# Substitutions in a nanobody against a Nostoc bulb-type lectin domain

The target is a bulb-type lectin domain-containing protein from Nostoc, possibly one domain of it: MLYTGEYLFAATNQYLISPNGVYKAIQQSDGNFVLYADSTPLWASNVLDTSVYYTLMQTDCNLVSYNYSETPVWASNTAGLGSNCRLEVQNNGNLVIYTDSNVPVWATNTNR

The starting nanobody, numbered sequentially along the chain, is: QVQLVESGGGLVQAGDSLRLSCAASGRTVSFPFMGWFRQAPGKERERVASIIRADGGTDYADSVKGRFTISRDNAKRTLYLQMNTLKPEDTAVYYCAARGPDGKLYWGQGTQVTVSS

Backbone model:
């Protein structure tokens, strides 16, 4: 899970993984944020900007990718929809942002 | 409620070294990102060096690689920039920046670095 204040660093392809090990959400060094089932992409942010530096889960519940100039280049657009939000990669293949009350505010809808 | 205060700027000669410091104060516990930016007269502000919190990598603009070193002391909430082998092209106002977990980018007021030949 990626909790509020945590981030994924693009240069090292940091990722989240489902508990069953099948699904990975990877912040790639090419800038694309991609959900994989093993090696098969299920969803992507489609940001192909090698200047992406990191993706941050913010206290306003927005998930935002910033470049090396600290300009936002992608967002989930969930600002203000909750507090202490988290991003989860689930065993069913869904990637979901939950509030601290377990309300889903964003999803890839890639569950199987 | 976050304040960043830079220090350590000044007038030096080409080939000299300077060490910049940025002290962070306020109620924010940690910053995912901290970095140094600079702005020369008539130019856009540009990235110089950055550091991601704890075990995150450092990154440098190509123009300063091998000469500048960024570091942070989390206990003192202080960011450093060691600038070695300074060139006249390094002349700028240097700004400390930090991104809070709220997504807000905080800036210091800047410190002047002037490198004469």
């Amino acid at each position: 899970m990626l909790y509020t204040g945590e981030y994924l660093f693009a240069a090292t392809n940091q990722y989240l993984i489902s508990p069953n090990g099948v699904y990975k959400a990877i912040q790639q060094s090419d800038g694309n944020f991609v959900l994989y089932a093993d090696s098969t992409p299920l969803w992507a942010s489609n940001v192909l900007d090698t200047s992406v530096y990191y993706t941050l889960m913010q206290t306003d519940c927005n998930l935002v990718s910033y470049n090396y100039s600290e300009t936002p280049v992608w967002a989930s657009n969930t600002a203000g929809l909750g507090s202490n939000c988290r991003l989860e990669v689930q065993n069913n293949g869904n990637l979901v942002i939950y509030t601290d009350s377990n309300v889903p505010v964003w999803a890839t809808n890639t569950n199987r | 409620q976050v304040q960043l205060v830079e220090s350590g700027g000044g007038l030096v000669q080409a080939g000299d070294s300077l060490r910049l410091s940025c002290a962070a104060s306020g109620r924010t516990v940690s910053f995912p990102f901290m970095g140094w930016f600079r702005q020369a007269p008539g130019k856009e502000r540009e990235r110089v060096a950055s550091i991601i919190r704890a075990d995150g990598g450092t990154d440098y603009a190509d123009s300063v690689k091998g000469r500048f070193t960024i570091s942070r002391d989390n206990a003192k909430r202080t960011l450093y920039l060691q600038m070695n082998t300074l060139k006249p092209e390094d002349t700028a106002v240097y700004y400390c920046a930090a991104r809070g977990p709220d997504g807000k980018l905080y800036w210091g007021q800047g410190t002047q670095v002037t490198v004469s030949s």

All structures and binding outcomes here are computed rather than measured.

1. R53I with D102S in the binder greatly weakens predicted binding. In the starting design, our first reference, Arg53 of CDR2 makes a backbone hydrogen bond to target Tyr7, while Asp102 of CDR3 only grazes target Gln58, Thr59 and Asp60. The variant has no reliable bound pose, and we cannot tell from it which substitution is responsible.

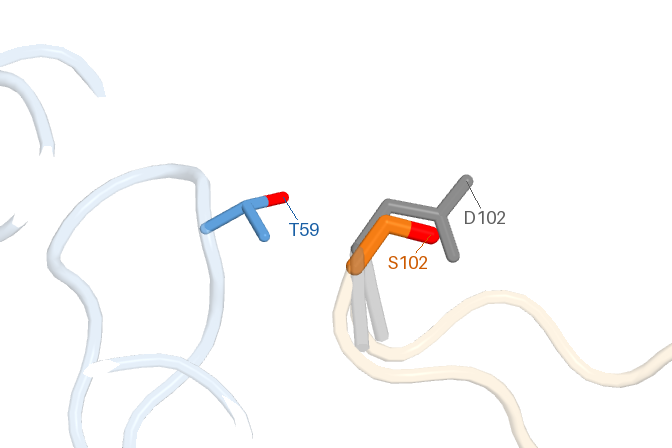
D102S beside target Thr59, with the old side chain in gray, the new one in orange and the target in blue. The close-ups each come from a single predicted structure, whose polar contacts are dashed; the text counts only contacts that most of the models share.

2. Introduced into the binder, R99K and G103E give a predicted affinity that is severely compromised. Arg99 in CDR3 hydrogen-bonds to target Tyr54, lies against Tyr66, and holds Glu70 by both a salt bridge and a hydrogen bond to its backbone. Lysine keeps the charge but lacks the branched guanidinium that probably organizes this network. The binder also gains an acid at position 103, near target Gln58 and Tyr66, so either change could explain why it no longer docks convincingly.

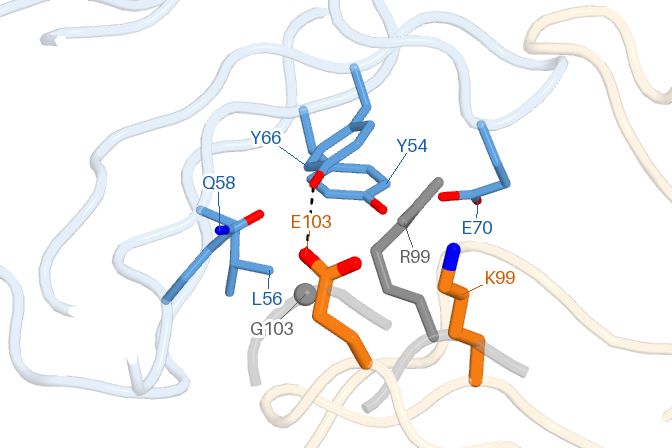
R99K and G103E with target Tyr54, Leu56, Gln58, Tyr66 and Glu70.

3. If we introduce D102S alone, we see essentially steady binding in the prediction. Binder Ser102 gains a backbone hydrogen bond to target Gln58, while binder Leu105 loses its packing against target Glu70. This points to R53I, alone or in combination, as the trouble in design 1. The starting design remains the reference.

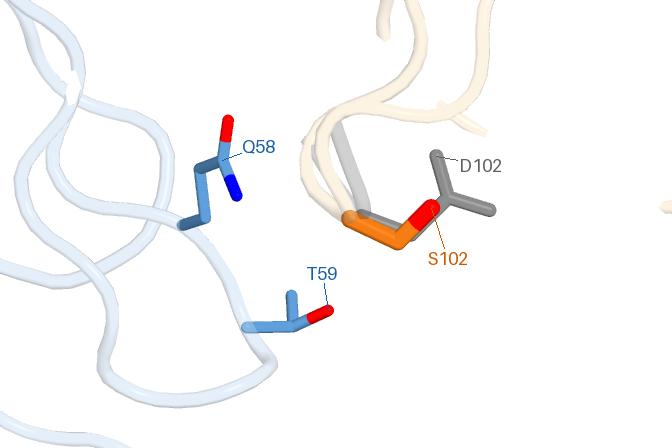
D102S next to target Gln58 and Thr59.

4. G57N with R99K sharply weakens modelled binding. Gly57 in CDR2 only skims target Phe9 and Tyr53, and the variant yields no dependable complex to inspect. Both designs containing Lys99 fare badly, which casts suspicion on the loss of the arginine, although neither isolates it.

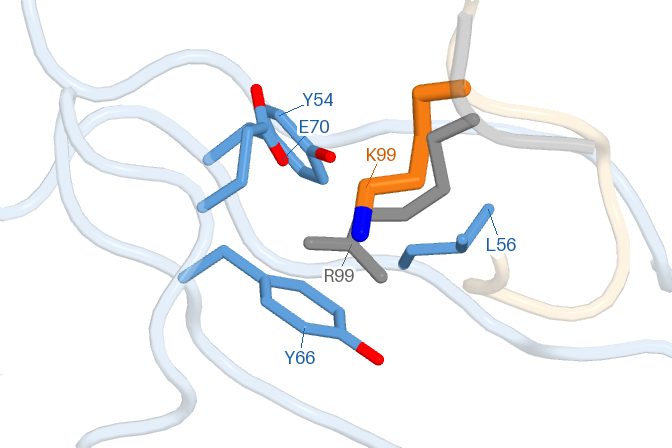
R99K among target Tyr54, Leu56, Tyr66 and Glu70.

5. Together, P32V and I52F give an improved predicted affinity, and this design becomes the reference. Phe52 in CDR2 meets the same target residues as isoleucine did: Tyr7, Phe9, Tyr53 and Tyr54. In CDR1, Pro32 rested on target Tyr7 and Leu56, whereas Val32 just brushes Gly5 and Leu56. Packing is also lost between binder Phe33 and target Tyr54, and between binder Asp59 and target Tyr68. A phenyl ring plausibly fills the aromatic patch better, but the credit belongs to the pair.

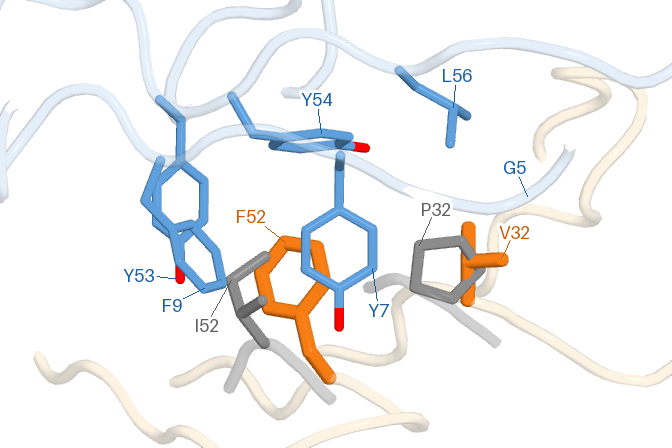
I52F and P32V with target Gly5, Tyr7, Phe9, Tyr53, Tyr54 and Leu56.

6. If we add D59E and G103L to this reference, we see far looser predicted binding, with no trustworthy pose. Asp59 in CDR2 lightly touches target Tyr53 and Tyr68, as binder Gly103 does Gln58 and Tyr66. CDR3 may need glycine's small size or backbone freedom, which would also fit design 2, but each case includes a second substitution.

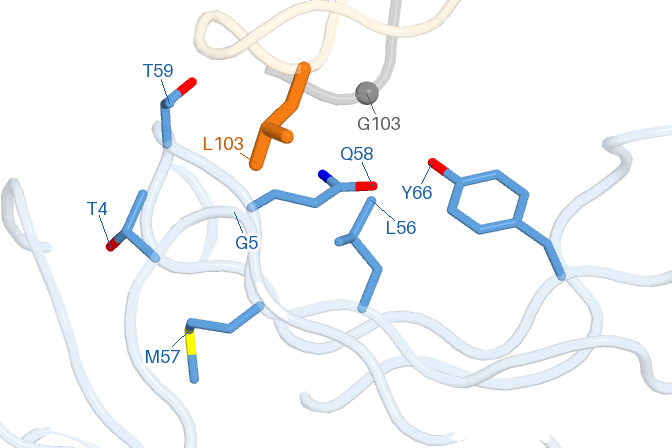
G103L near target Leu56, Met57, Gln58, Thr59 and Tyr66.

7. D102L in the binder greatly weakens computed binding, leaving the nanobody without a credible placement. Asp102 has only marginal contact with target Gln58, Thr59 and Asp60, so the contacts do not explain the size of the loss. Since serine was tolerated, I would infer that this polar edge disfavors a bulky hydrophobic group, or that the loop needs a small polar residue for its shape.

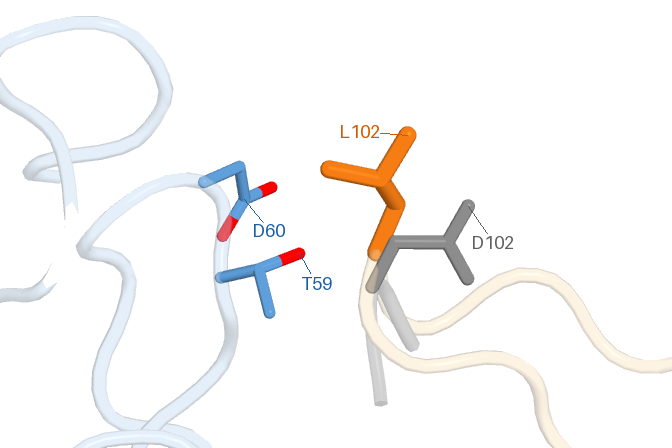
D102L beside target Thr59 and Asp60.

8. Introduced together, F52Y and D102G leave the predicted affinity badly compromised. Binder Tyr52 still lies against target Phe9, Tyr53 and Tyr54 but loses Tyr7, while binder Gly102 keeps the aspartate's faint contacts. The hydrogen bond from binder Ser50 to target Tyr53 disappears, as does the packing of binder Leu105 on target Glu70. The added hydroxyl, a more flexible CDR3, or both could be at fault.

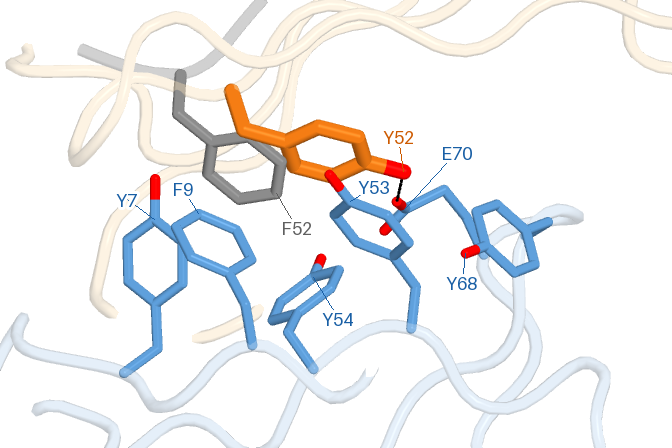
F52Y with target Tyr7, Phe9, Tyr53, Tyr54, Tyr68 and Glu70.

9. With F33V, we see about the same predicted binding, and the reference keeps Phe33. This CDR1 position trades packing on target Glu70 for packing on Tyr54. Framework Arg47 gains a hydrogen bond to the backbone of target Tyr68, and binder Asp59 settles against target Tyr53, which loses its hydrogen bond to binder Ser50. The gains and losses apparently balance.

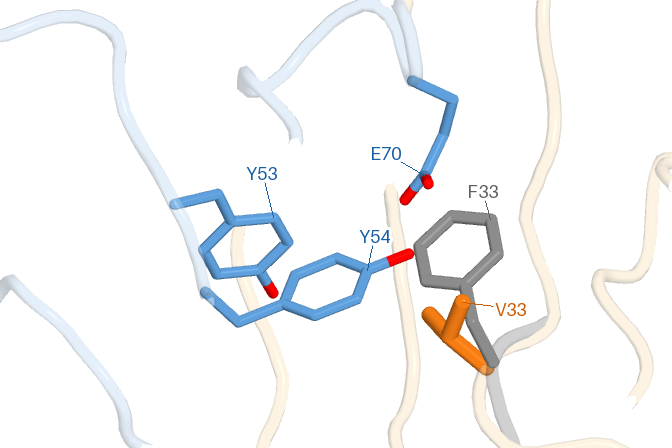
F33V alongside target Tyr53, Tyr54 and Glu70.

10. R99Y in the binder drastically weakens predicted binding, and no well-defined complex emerges. A ring might seem a reasonable partner for target Tyr54 and Tyr66, but tyrosine cannot replace arginine's salt bridge to Glu70. With the lysine designs in mind, the site probably needs the guanidinium's geometry as well as its charge.

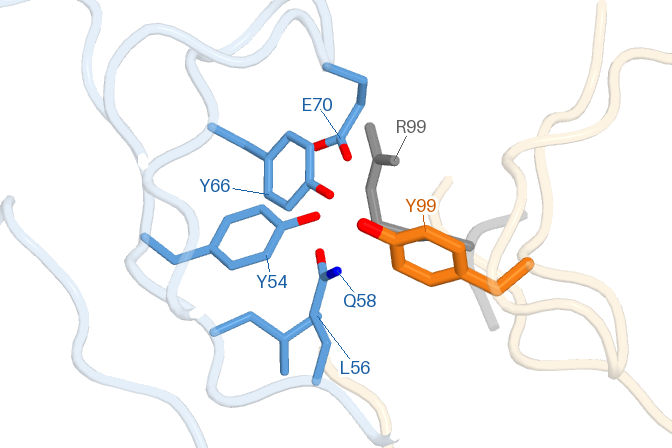
R99Y laid onto the reference pose, with target Tyr54, Leu56, Gln58, Tyr66 and Glu70.

11. Combined, R53K and D102L give a modelled affinity that is heavily compromised, again without a reliable pose. Binder Arg53 only grazes target Tyr7 in this reference, and lysine preserves its charge. D102L, next to target Thr59 and Asp60, already did comparable damage alone, so we learn only that R53K does not rescue it.

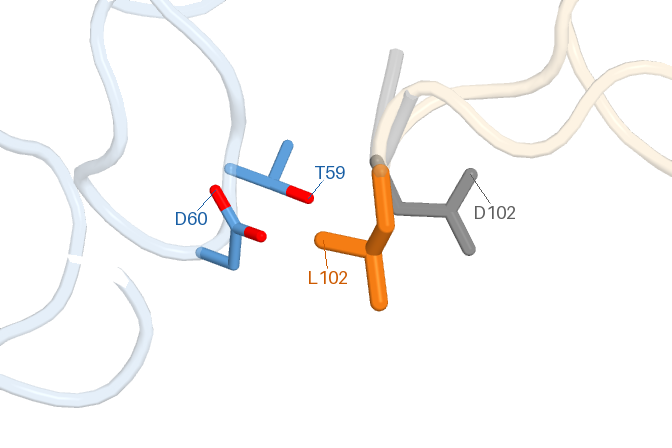
D102L superimposed on the reference pose, near target Thr59 and Asp60.

12. If we introduce R99I, we see much looser computed binding and no convincing docking. Isoleucine is short, branched and nonpolar, so its side chain can neither hydrogen-bond to target Tyr54 nor pair with Glu70. Aliphatic bulk seems no better a replacement for the binder's arginine than an aromatic ring.

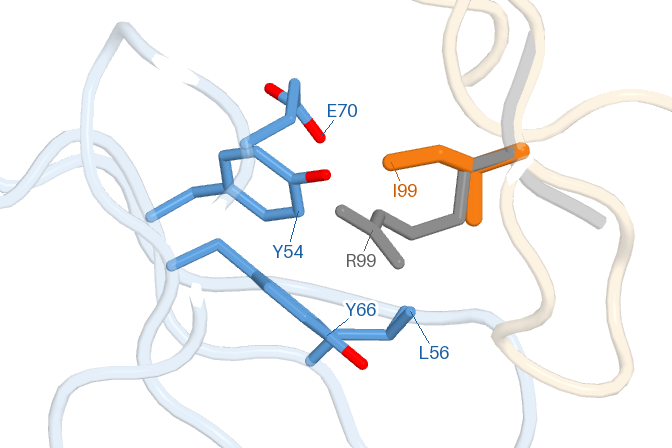
R99I placed on the reference pose, with target Tyr54, Leu56, Tyr66 and Glu70.

13. F52Y on its own greatly weakens predicted binding, so it is enough to account for design 8. Binder Tyr52 gains a hydrogen bond to target Glu70 but again loses its packing on Tyr7. Binder Arg53 adds hydrogen bonds to target Gly5 and Tyr7, and binder Asp59 meets target Tyr68, while the same Ser50 and Leu105 contacts vanish as in design 8. Each of those two has been lost elsewhere without penalty, so I suspect that accommodating the hydroxyl shifts the ring out of its best fit.

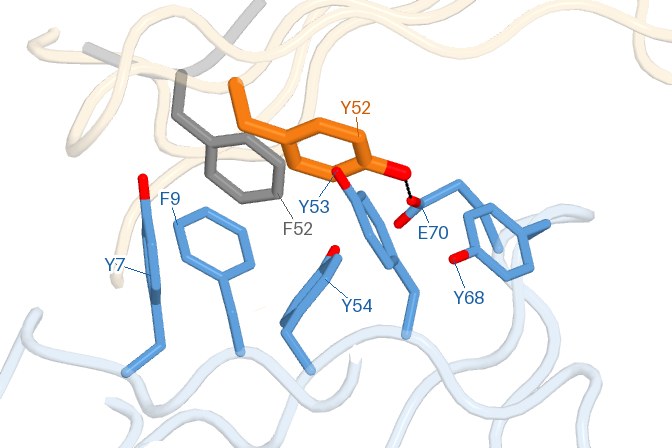
F52Y among target Tyr7, Phe9, Tyr53, Tyr54, Tyr68 and Glu70.

14. Introduced into the binder, K104V gives an improved predicted affinity and is carried into the reference. Neither lysine nor valine at this CDR3 position makes a persistent contact with the target. The contact gained lies in CDR2, where Arg53 hydrogen-bonds to the backbone of target Gly5. Valine may steady CDR3, but the contacts offer no direct explanation.

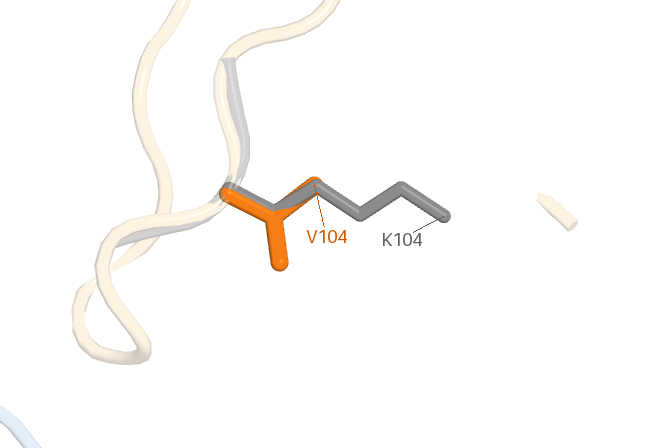
K104V, with no target residue close enough to be drawn.

15. If we then introduce D102T, we see far looser binding in the model. Binder Thr102 skims target Gln58, Thr59 and Asp60 much as aspartate does. Elsewhere, binder Ala54 comes against target Tyr7, and binder Arg53 loses its bond to target Gly5. These shifts hardly explain so large a drop. Given the serine and leucine results, extra nonpolar bulk at position 102 may disturb the loop.

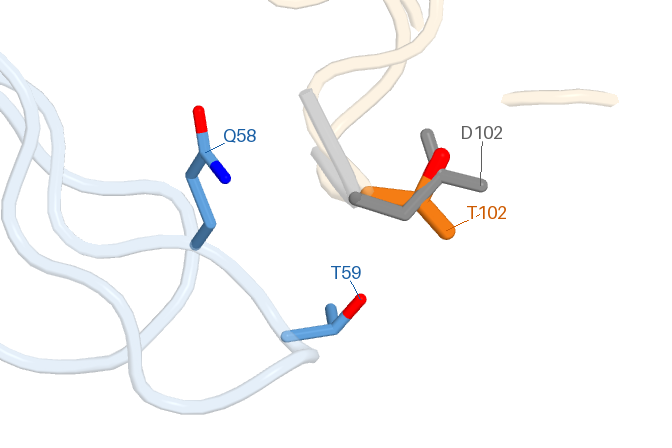
D102T next to target Gln58 and Thr59.

16. R53I with D102S, now on the current reference, weakens predicted binding, though less severely than in design 1. Binder Ser102 again makes a backbone hydrogen bond to target Gln58, but binder Ile53 loses the arginine's bond to target Gly5 and finds no lasting contact. R53I is the likelier cause, although D102S was shown to be neutral only in the starting design.

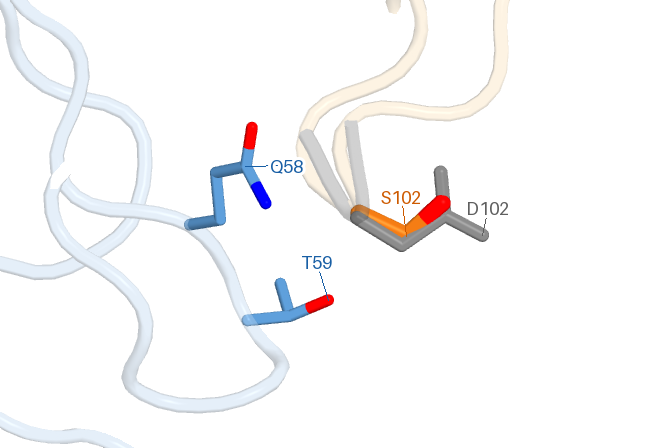
D102S with target Gln58 and Thr59.

The best overall is design 14, which carries P32V, I52F and K104V and is predicted to bind far better than the start, with a confidently modelled interface: QVQLVESGGGLVQAGDSLRLSCAASGRTVSFVFMGWFRQAPGKERERVASIFRADGGTDYADSVKGRFTISRDNAKRTLYLQMNTLKPEDTAVYYCAARGPDGVLYWGQGTQVTVSS

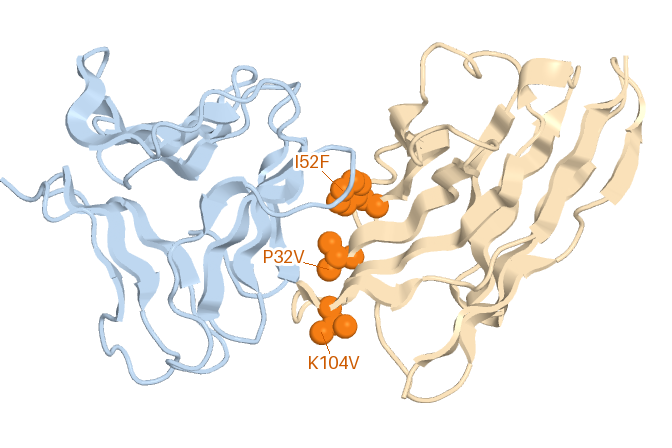
The whole final complex, with the target in pale blue, the binder in pale orange and the side chains that differ from the start as orange spheres.

The predictions favor a binder with two main anchors. One is phenylalanine at position 52, against target Tyr7, Phe9, Tyr53 and Tyr54, accompanied by Val32, which in the final model rests on target Tyr7 and Leu56. The other is arginine at 99, hydrogen-bonding to target Tyr54 and Tyr66 and pairing with Glu70.

Around these, binder Ser50, Arg53 and Asp55 hydrogen-bond to target Tyr53, the Gly5 backbone and Tyr7, respectively, and binder Pro101 pairs backbone to backbone with target Thr59. Binder Phe33, Phe37, Arg47 and Leu105 cover the target loop from Tyr68 to Glu70, although position 33 also accepts valine. In CDR3, the models prefer aspartate or serine at 102, valine over lysine at 104 and, less certainly, glycine at 103. They argue against replacing Arg99, adding a hydroxyl to Phe52, putting leucine or threonine at 102 and, probably, putting isoleucine at 53.